Researcher: The surface our nanobody covers takes in helices, loops and the C-terminal tail of the target, a restriction system protein Mrr-like N-terminal domain-containing protein from the Parcubacteria group.

The target sequence is MFKSSFPGKWGVEDLIVFSLYLSGKDKKQGLDFEDLTNECFKNFPQVFCLKKYPVWPDTRKLDRPLRDLRRKGLIKNDIKWRFFLTAKGEKIAREASKLLSQKKLFNF

The starting nanobody is DVQLQESGGGLVQAGGSLRLSCAASGSLSRFLNVGWWRQAPGKEREFVARIFTDGSTKLADSVKGRFTISIDSAENTLALQMNRLKPEDTAVYYCFARFGRDYWGQGTQVTVSS

A model of the two together, with the target as the first chain:
């Protein structure tokens, strides 16, 4: 997870975890599937858009990564299918966030 | 907490050029993406151009080849160079930035006359 400090080299699972982390800083509630898809799309539209219609999110981009993230113990859900970071997931995302804040995101 | 302010709008003849600037109170380099959107009277706000964290850009099909988006790191400004302007480019142009939430400027009017 987060094997580069450059978000352009992050995998889809990294982007989902980071998006969930950012949403949690202002809210204590988890995100259901549609809200999580929207956050991922707004943060990283280049990854989560429909290729043919890039102004629209591609919800299928989350299906397998969400299952894999749950299996890895990085995210969990409640009975209403709201997604949360686990303690493990939050620690990894926080460390990635700290490294990102030390780098400029745009080249000259 | 981040403030965005557009400038450089105005009236221009078709075929002309304008350069929009967006000043930010915080470092633009810390956002996941930054860009420009526009809204014409009676229409929904639509995407124009975006820069991602890796420096790559995306432009709407309607402006490809005519508009260029860039960041001036020394001035901490986001720019939109608009060339070969058409009357259909007439709109209020909004600066946009994203990090955990959306940040919008107040907008600057661009009017392209025939």
């Amino acid at each position: 997870m987060f094997k580069s400090s450059f978000p352009g080299k992050w995998g889809v699972e990294d982007l989902i975890v980071f998006s969930l982390y950012l949403s949690g800083k202002d809210k204590k509630q988890g995100l259901d599937f549609e809200d999580l898809t929207n956050e991922c799309f707004k943060n990283f539209p280049q990854v989560f858009c429909l290729k043919k219609y890039p102004v629209w999110p591609d919800t299928r981009k989350l299906d397998r990564p969400l299952r894999d993230l749950r299996r890895k113990g990085l995210i969990k859900n409640d009975i209403k299918w709201r997604f949360f970071l686990t303690a493990k997931g939050e620690k990894i995302a926080r460390e990635a966030s700290k490294l990102l804040s030390q780098k400029k995101l745009f080249n000259f | 907490d981040v403030q965005l302010q557009e400038s450089g709008g105005g009236l221009v003849q078709a075929g002309g050029s304008l350069r929009l600037s967006c000043a930010a109170s915080g470092s633009l380099s810390r956002f996941l993406n930054v860009g420009w959107w526009r809204q014409a009277p009676g229409k929904e706000r639509e995407f124009v151009a975006r820069i991602f964290t890796d420096g790559s850009t995306k432009l709407a099909d309607s402006v490809k080849g005519r508009f260029t988006i860039s960041i001036d790191s020394a001035e901490n400004t986001l720019a939109l160079q608009m060339n070969r302007l058409k009357p259909e480019d007439t709109a209020v142009y909004y600066c946009f930035a994203r990090f955990g939430r959306d940040y919008w400027g107040q907008g600057t009017q661009v009017t392209v006359s025939s």

Modeller: Every structure and outcome here is computed, not measured. Numbering runs sequentially along each chain, without an antibody scheme. Each candidate is made from the running best and compared with it, beginning with the starting nanobody.

Researcher: True or false: together, p.Asn33His, p.Arg98Ser and p.Asp102Glu alter binding very little.

Modeller: False; predicted binding deteriorates sharply, and no reliable pose emerges. Originally, Asn33 in CDR1 hydrogen-bonds to the backbone of target Lys42 and Asn43, while Arg98 and Asp102 in CDR3 form salt bridges with target Glu39 and Lys42, respectively. This candidate cannot tell us which change is responsible.

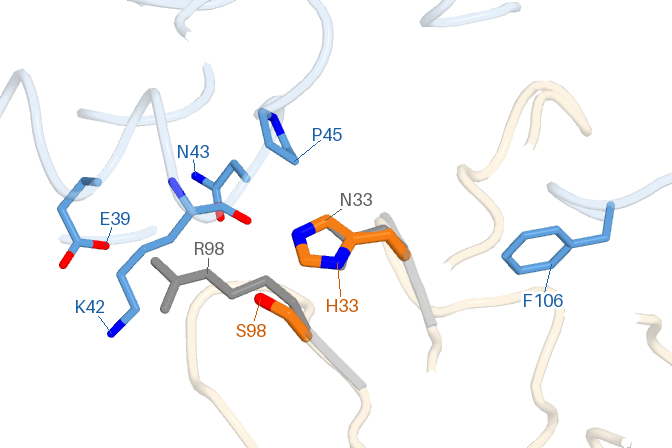
Changes p.Arg98Ser and p.Asn33His overlaid on the earlier pose near target Glu39, Lys42 and Asn43, with old side chains gray, new ones orange and target residues blue. In every panel, a dashed line is a polar contact in that particular model; the text follows the consensus of the predictions, so the two can differ.

Researcher: Is p.Arg98Lys favourable or unfavourable?

Modeller: Strongly unfavourable in the prediction, with no dependable pose. Besides its salt bridge, Arg98 lies against target Lys42 and hydrogen-bonds to target Asn43. Lysine keeps the charge, so arginine's reach and broad hydrogen-bonding group probably matter.

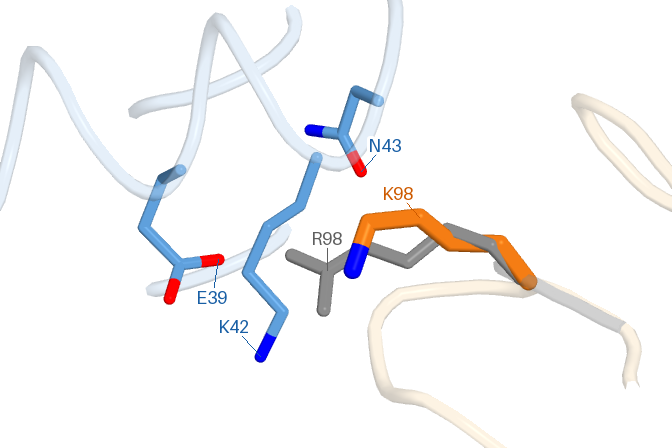
Change p.Arg98Lys overlaid on the earlier pose, with target Glu39, Lys42 and Asn43.

Researcher: Would p.Phe52Gln impair recognition of the target?

Modeller: Yes, predicted recognition suffers badly, and the complex becomes uncertain. Phe52 in CDR2 rests on target Pro45 and Gln46. Losing that ring may cost packing that nothing else in this candidate replaces.

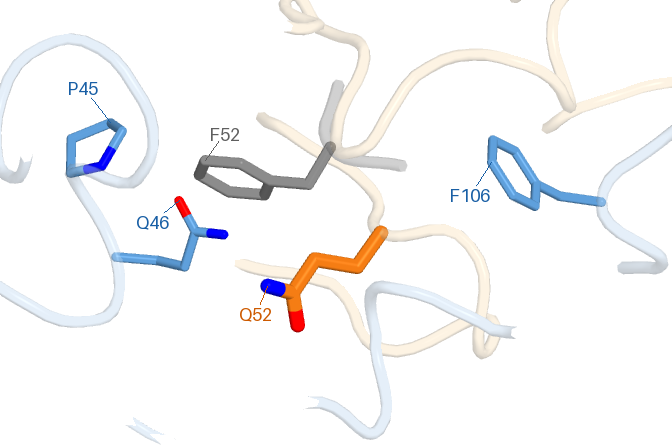
Change p.Phe52Gln beside target Pro45 and Gln46.

Researcher: Do p.Leu32Thr and p.Arg98Thr bring a gain in affinity?

Modeller: No, predicted affinity falls steeply, without a credible pose. Leu32 in CDR1 normally nestles against target Asn43 and Phe44. Threonine is shorter and more polar, and at binder position 98 it cannot form a salt bridge. Either change could be responsible.

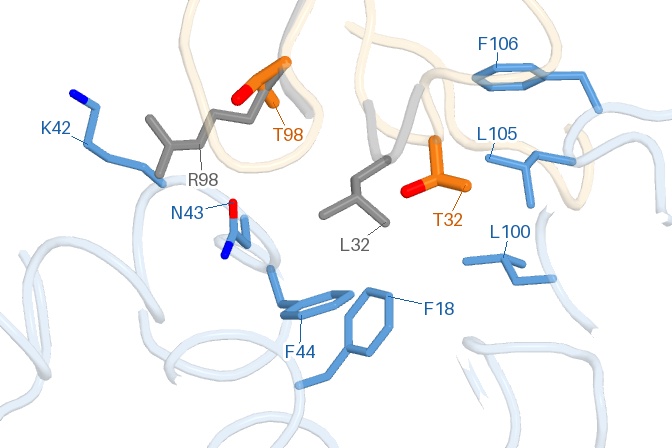
Changes p.Leu32Thr and p.Arg98Thr overlaid on the earlier pose, with target Lys42, Asn43 and Phe44.

Researcher: Does p.Phe52Gln combined with p.Lys58Leu weaken binding?

Modeller: No, the pair is predicted to strengthen it and becomes the running best. Gln52 keeps the packing on target Pro45 and Gln46 and hydrogen-bonds to the latter's backbone. Also in CDR2, Leu58 settles on target Pro54, which lysine only grazed. Binder Arg50 and Thr53 gain hydrogen bonds to target Pro54 and Gln46, respectively. Since Gln52 alone fares badly, Leu58 makes the difference here, perhaps by offering proline a nonpolar partner.

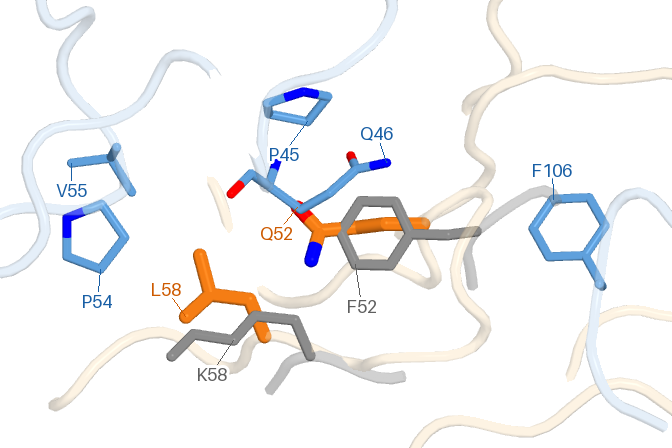
Changes p.Phe52Gln and p.Lys58Leu with target Pro45, Gln46, Pro54 and Val55.

Researcher: True or false: p.Arg50His makes little difference to binding.

Modeller: False; predicted binding deteriorates. Arg50 in CDR2 leans on target Pro45 and hydrogen-bonds to the backbone of target Pro54. Histidine, probably too short, only brushes Pro45, and binder Thr53 also loses its bond to target Gln46.

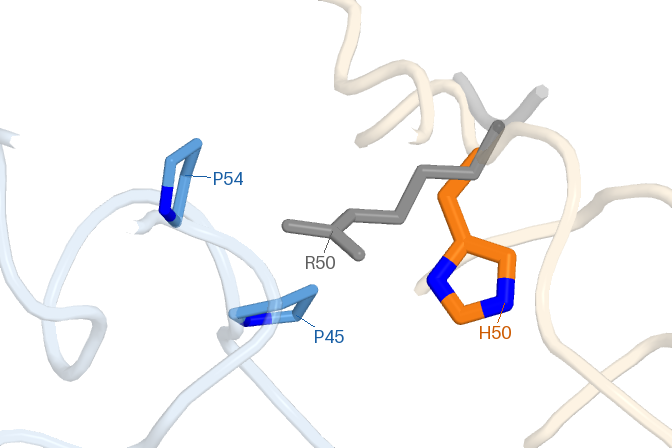
Change p.Arg50His with target Pro45 and Pro54.

Researcher: State whether p.Phe99Leu is favourable or unfavourable.

Modeller: Unfavourable for predicted binding. Phe99 in CDR3 sits against target Phe18 and Leu22, whereas leucine makes no lasting contact. This hydrophobic patch seems to need the ring's size.

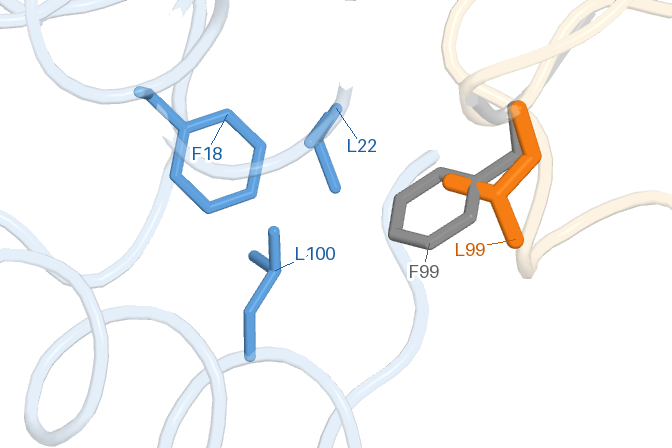
Change p.Phe99Leu with target Phe18, Leu22 and Leu100.

Researcher: Would p.Asn33Asp, p.Asp54Glu and p.Asp102Asn together impair recognition?

Modeller: Yes, severely in the prediction, leaving no trustworthy pose. Aspartate at binder position 33 cannot donate hydrogen bonds to the target backbone as asparagine can, and Asn102 lacks the charge to pair with target Lys42. Asp54 in CDR2 only skims the target beforehand. The effects cannot be separated.

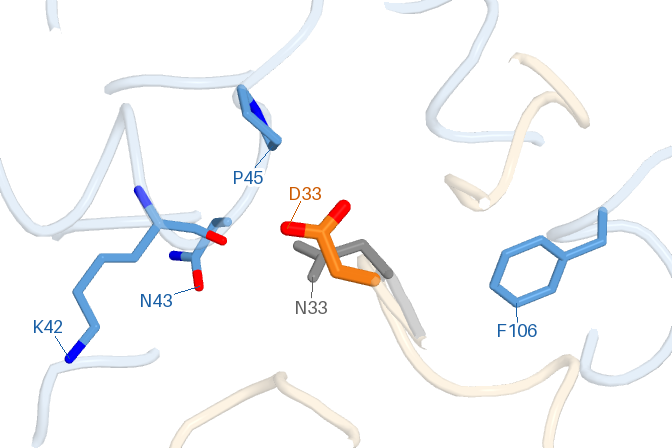
Change p.Asn33Asp overlaid on the earlier pose, with target Lys42, Asn43 and Pro45.

Researcher: Do p.Asn33His, p.Gln52Asn and p.Gly55Ala raise affinity?

Modeller: Yes, predicted affinity improves, and all three enter the running best. His33 keeps the bond to target Lys42's backbone, drops the one to Asn43 and adds packing on Pro45. Asn52 rests on target Gln46 without the backbone bond, and Ala55 in CDR2 grazes target Asn107. Binder Arg50 and Thr53 lose their hydrogen bonds, though Thr53 now meets target Pro7. No single change can take credit from this comparison.

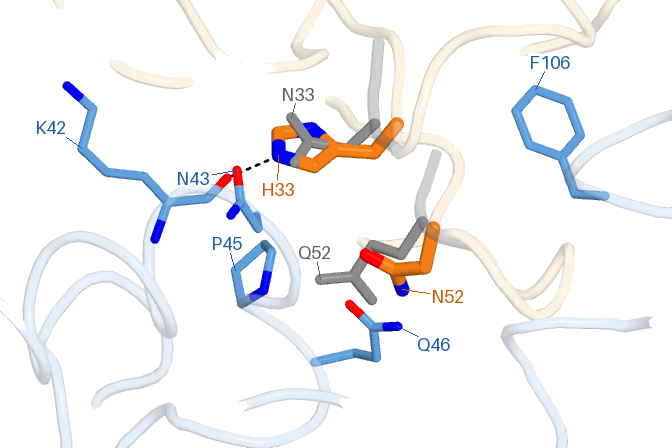
Changes p.Asn33His and p.Gln52Asn with target Lys42, Asn43, Pro45 and Gln46.

Researcher: Do p.His33Val, p.Arg50Trp and p.Asp54Thr weaken binding?

Modeller: Yes, predicted binding is far weaker, with no convincing pose. Valine's side chain cannot hydrogen-bond to target Lys42, and tryptophan may crowd target Pro45, where Arg50 rests. The third change replaces a residue at the interface's edge. Its share, like the others', is unknown.

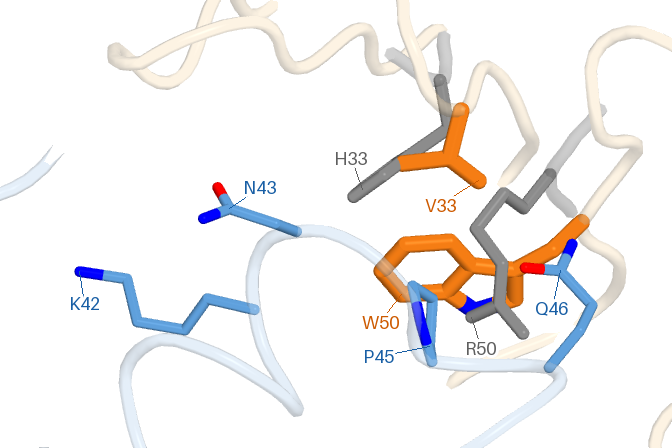
Changes p.His33Val and p.Arg50Trp with target Lys42, Asn43, Pro45 and Gln46.

Researcher: True or false: p.His33Asn with p.Ala55Gly alters binding very little.

Modeller: True; predicted binding is about the same, and the running best stays. Asn33 trades packing on target Pro45 for the restored bond to target Asn43, while Gly55 brushes target Phe108. Undoing both changes costs little, which points to Asn52 as the source of the earlier gain.

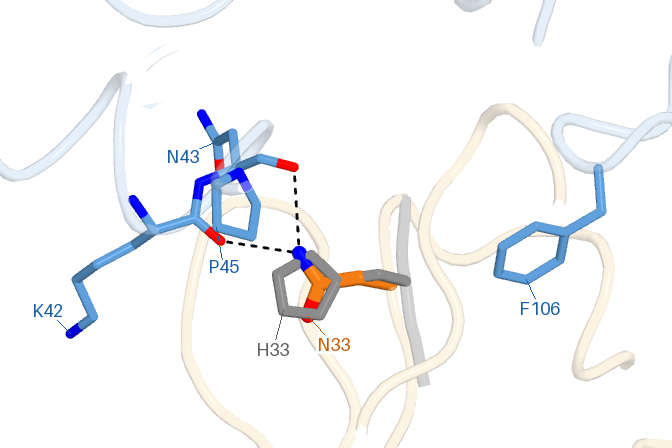
Change p.His33Asn with target Lys42, Asn43 and Pro45.

Researcher: Is p.Leu32Met with p.His33Thr favourable or unfavourable?

Modeller: Very unfavourable, by prediction. Met32 keeps leucine's contacts and also reaches target Phe18 and Leu22. Thr33 still touches target Pro45 but loses the bond to Lys42's backbone. That bond may outweigh the extra packing, although methionine could itself be harmful.

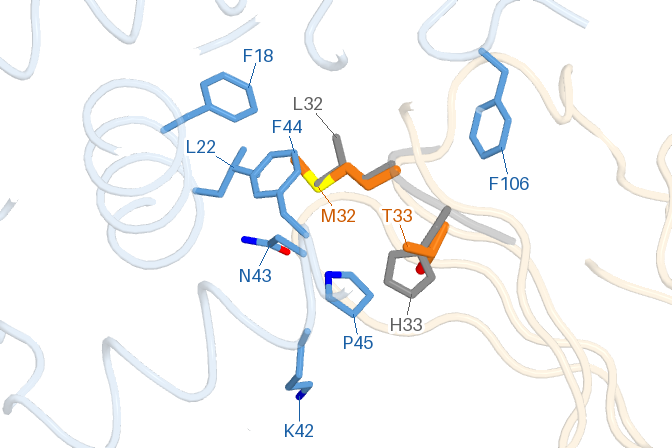
Changes p.Leu32Met and p.His33Thr with target Phe18, Leu22, Lys42, Phe44 and Pro45.

Researcher: Would p.His33Tyr, p.Thr53Val and p.Arg98Ser impair recognition?

Modeller: Yes, predicted recognition is greatly impaired, and the pose is unresolved. Tyrosine may be too long for histidine's place by target Lys42. Valine removes the hydroxyl of CDR2's Thr53, which lies on target Pro7 and Phe44. Losing Arg98 might suffice by itself.

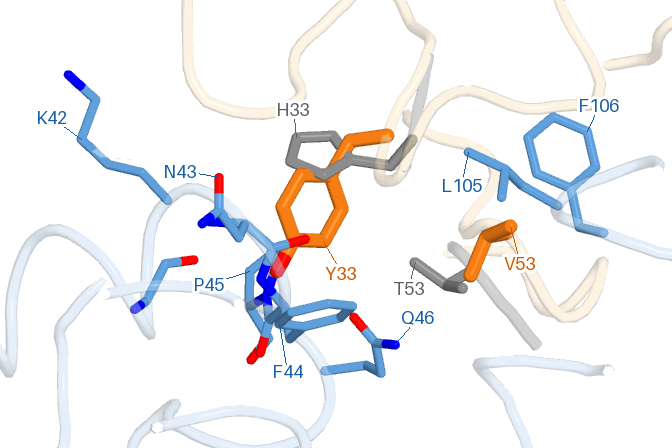
Changes p.Thr53Val and p.His33Tyr overlaid on the earlier pose, with target Lys42, Phe44, Pro45 and Gln46.

Researcher: Is p.Asn52Gln a gain-of-affinity change?

Modeller: No, it reduces predicted affinity. Gln52 and binder Thr53 both regain hydrogen bonds to target Gln46, but Thr53 leaves target Pro7 and Phe44. The shorter asparagine seems to let the loop sit better, so more hydrogen bonds need not mean a better design.

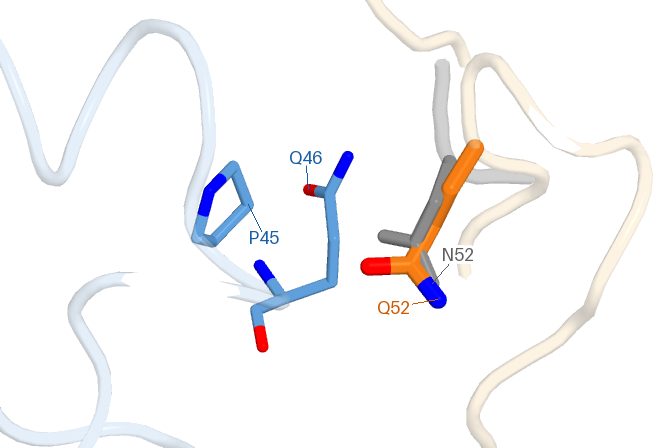
Change p.Asn52Gln with target Pro45 and Gln46.

Researcher: Does p.Arg98Ser alone weaken binding?

Modeller: Yes, by a wide predicted margin. Serine loses the salt bridge to target Glu39 and the bond to Asn43, and scarcely reaches Lys42. Binder Asp102 also loses its salt bridge to target Lys42, suggesting that Arg98 organises this whole charged cluster.

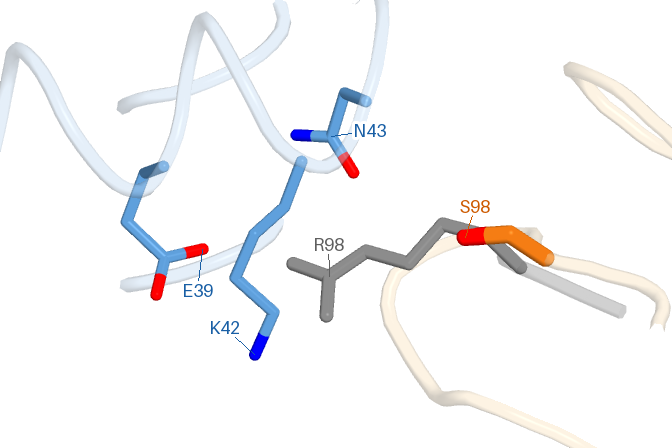
Change p.Arg98Ser with target Glu39, Lys42 and Asn43.

Researcher: True or false: p.Gly100Ala has little effect on binding.

Modeller: True; predicted binding holds steady, and the running best keeps glycine. This CDR3 position goes from grazing target Leu22 and Asn43 to resting on Leu22. A methyl group apparently fits but adds little.

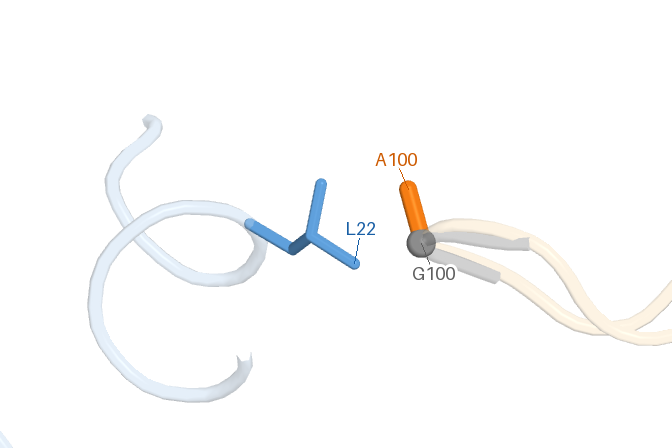
Change p.Gly100Ala beside target Leu22.

Researcher: State whether p.Leu32Ala with p.Gly100Met is favourable or unfavourable.

Modeller: Heavily unfavourable in the prediction, with no settled pose. Alanine removes most of the side chain lying on target Asn43 and Phe44, while methionine may overfill the space beside target Leu22. Either could explain it.

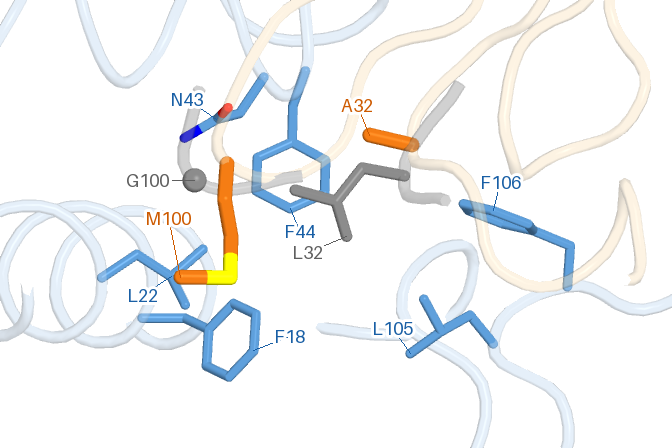
Changes p.Leu32Ala and p.Gly100Met with target Phe18, Leu22, Asn43 and Phe44.

Researcher: Would p.Leu32Pro, p.Gly100Arg and p.Asp102Arg impair recognition?

Modeller: Yes, predicted recognition drops sharply, and the binder cannot be placed reliably. Proline may distort CDR1, Arg100 brings bulk and charge near target Leu22, and Arg102 puts a positive charge where aspartate pairs with target Lys42. All are plausible causes.

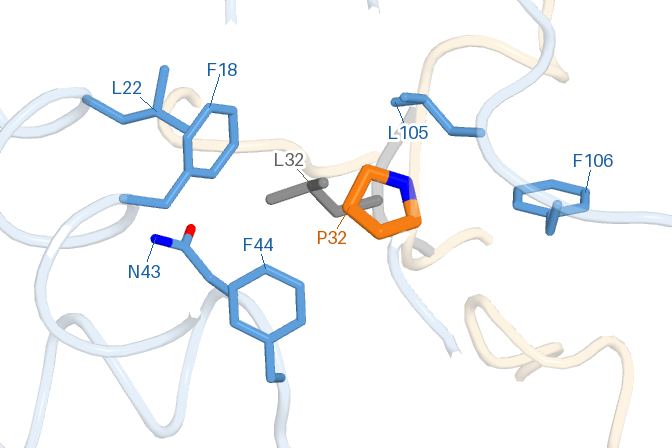
Change p.Leu32Pro overlaid on the earlier pose, with target Phe18, Leu22, Asn43 and Phe44.

Researcher: Is p.Leu28His a gain-of-affinity change?

Modeller: Yes, predicted affinity improves, making this the running best. Leu28 in CDR1 hardly reaches target Phe106, whereas His28 forms a backbone-to-backbone hydrogen bond with target Gln102. The pose shifts: framework Ala24 meets target Leu105 and Phe106, binder Arg30 moves its bond from the backbone of target Ser101 to that of Asn107, and binder Ser29 loses packing. The gain may reflect this rearrangement, since the new bond does not use histidine's ring.

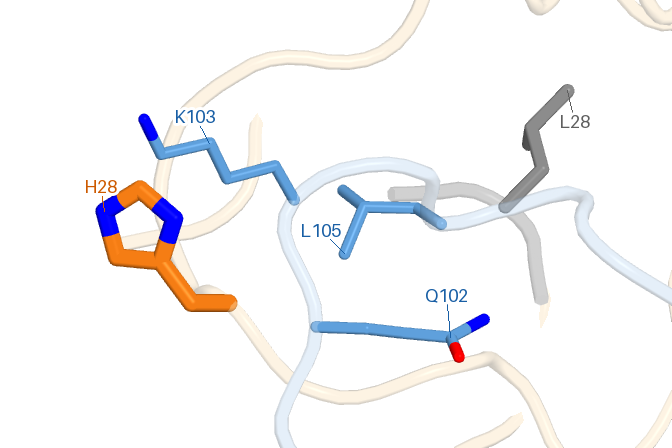
Change p.Leu28His with target Gln102, Lys103 and Leu105, the old binder overlaid on the new pose.

Researcher: Which design is best overall?

Modeller: That last candidate, which is predicted to bind far better than the start, with a confidently modelled interface. It carries p.Leu28His, p.Asn33His, p.Phe52Asn, p.Gly55Ala and p.Lys58Leu.

Its sequence is DVQLQESGGGLVQAGGSLRLSCAASGSHSRFLHVGWWRQAPGKEREFVARINTDASTLLADSVKGRFTISIDSAENTLALQMNRLKPEDTAVYYCFARFGRDYWGQGTQVTVSS

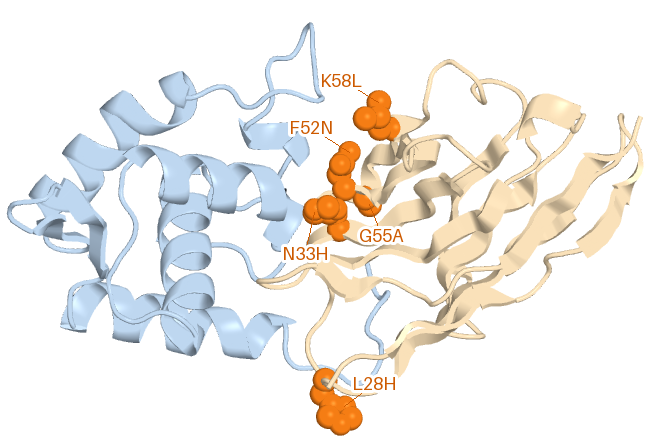
The whole final complex, with the target pale blue, the binder pale orange and side chains that differ from the start as orange spheres.

Researcher: What does this target want from a binder?

Modeller: The predictions favour arginine at binder position 98, engaging target Glu39, Lys42 and Asn43, with Asp102 alongside. They favour aromatic Phe99 on target Phe18 and Leu22, and long Arg50 over target Pro45. Binder position 33 appears to need a hydrogen-bond donor that fits the target backbone, such as histidine or asparagine. At 52, asparagine beats glutamine beside target Gln46. Leu58 helps alongside Gln52, although its contact is no longer evident in the final pose.

They also favour His28, with the target's tail held against the binder. There, target Leu105, Phe106 and Phe108 meet a nonpolar surface formed by binder Ala24, Phe31, Val34, Ile51, Ile71 and Leu78, none of which is varied here.

Avoid replacing Arg98, even with lysine, or shrinking Arg50 or Phe99. It also looks prudent to keep Leu32, an acidic residue at binder position 102 and a small one at 100, though the predicted losses at those positions all come from combined changes.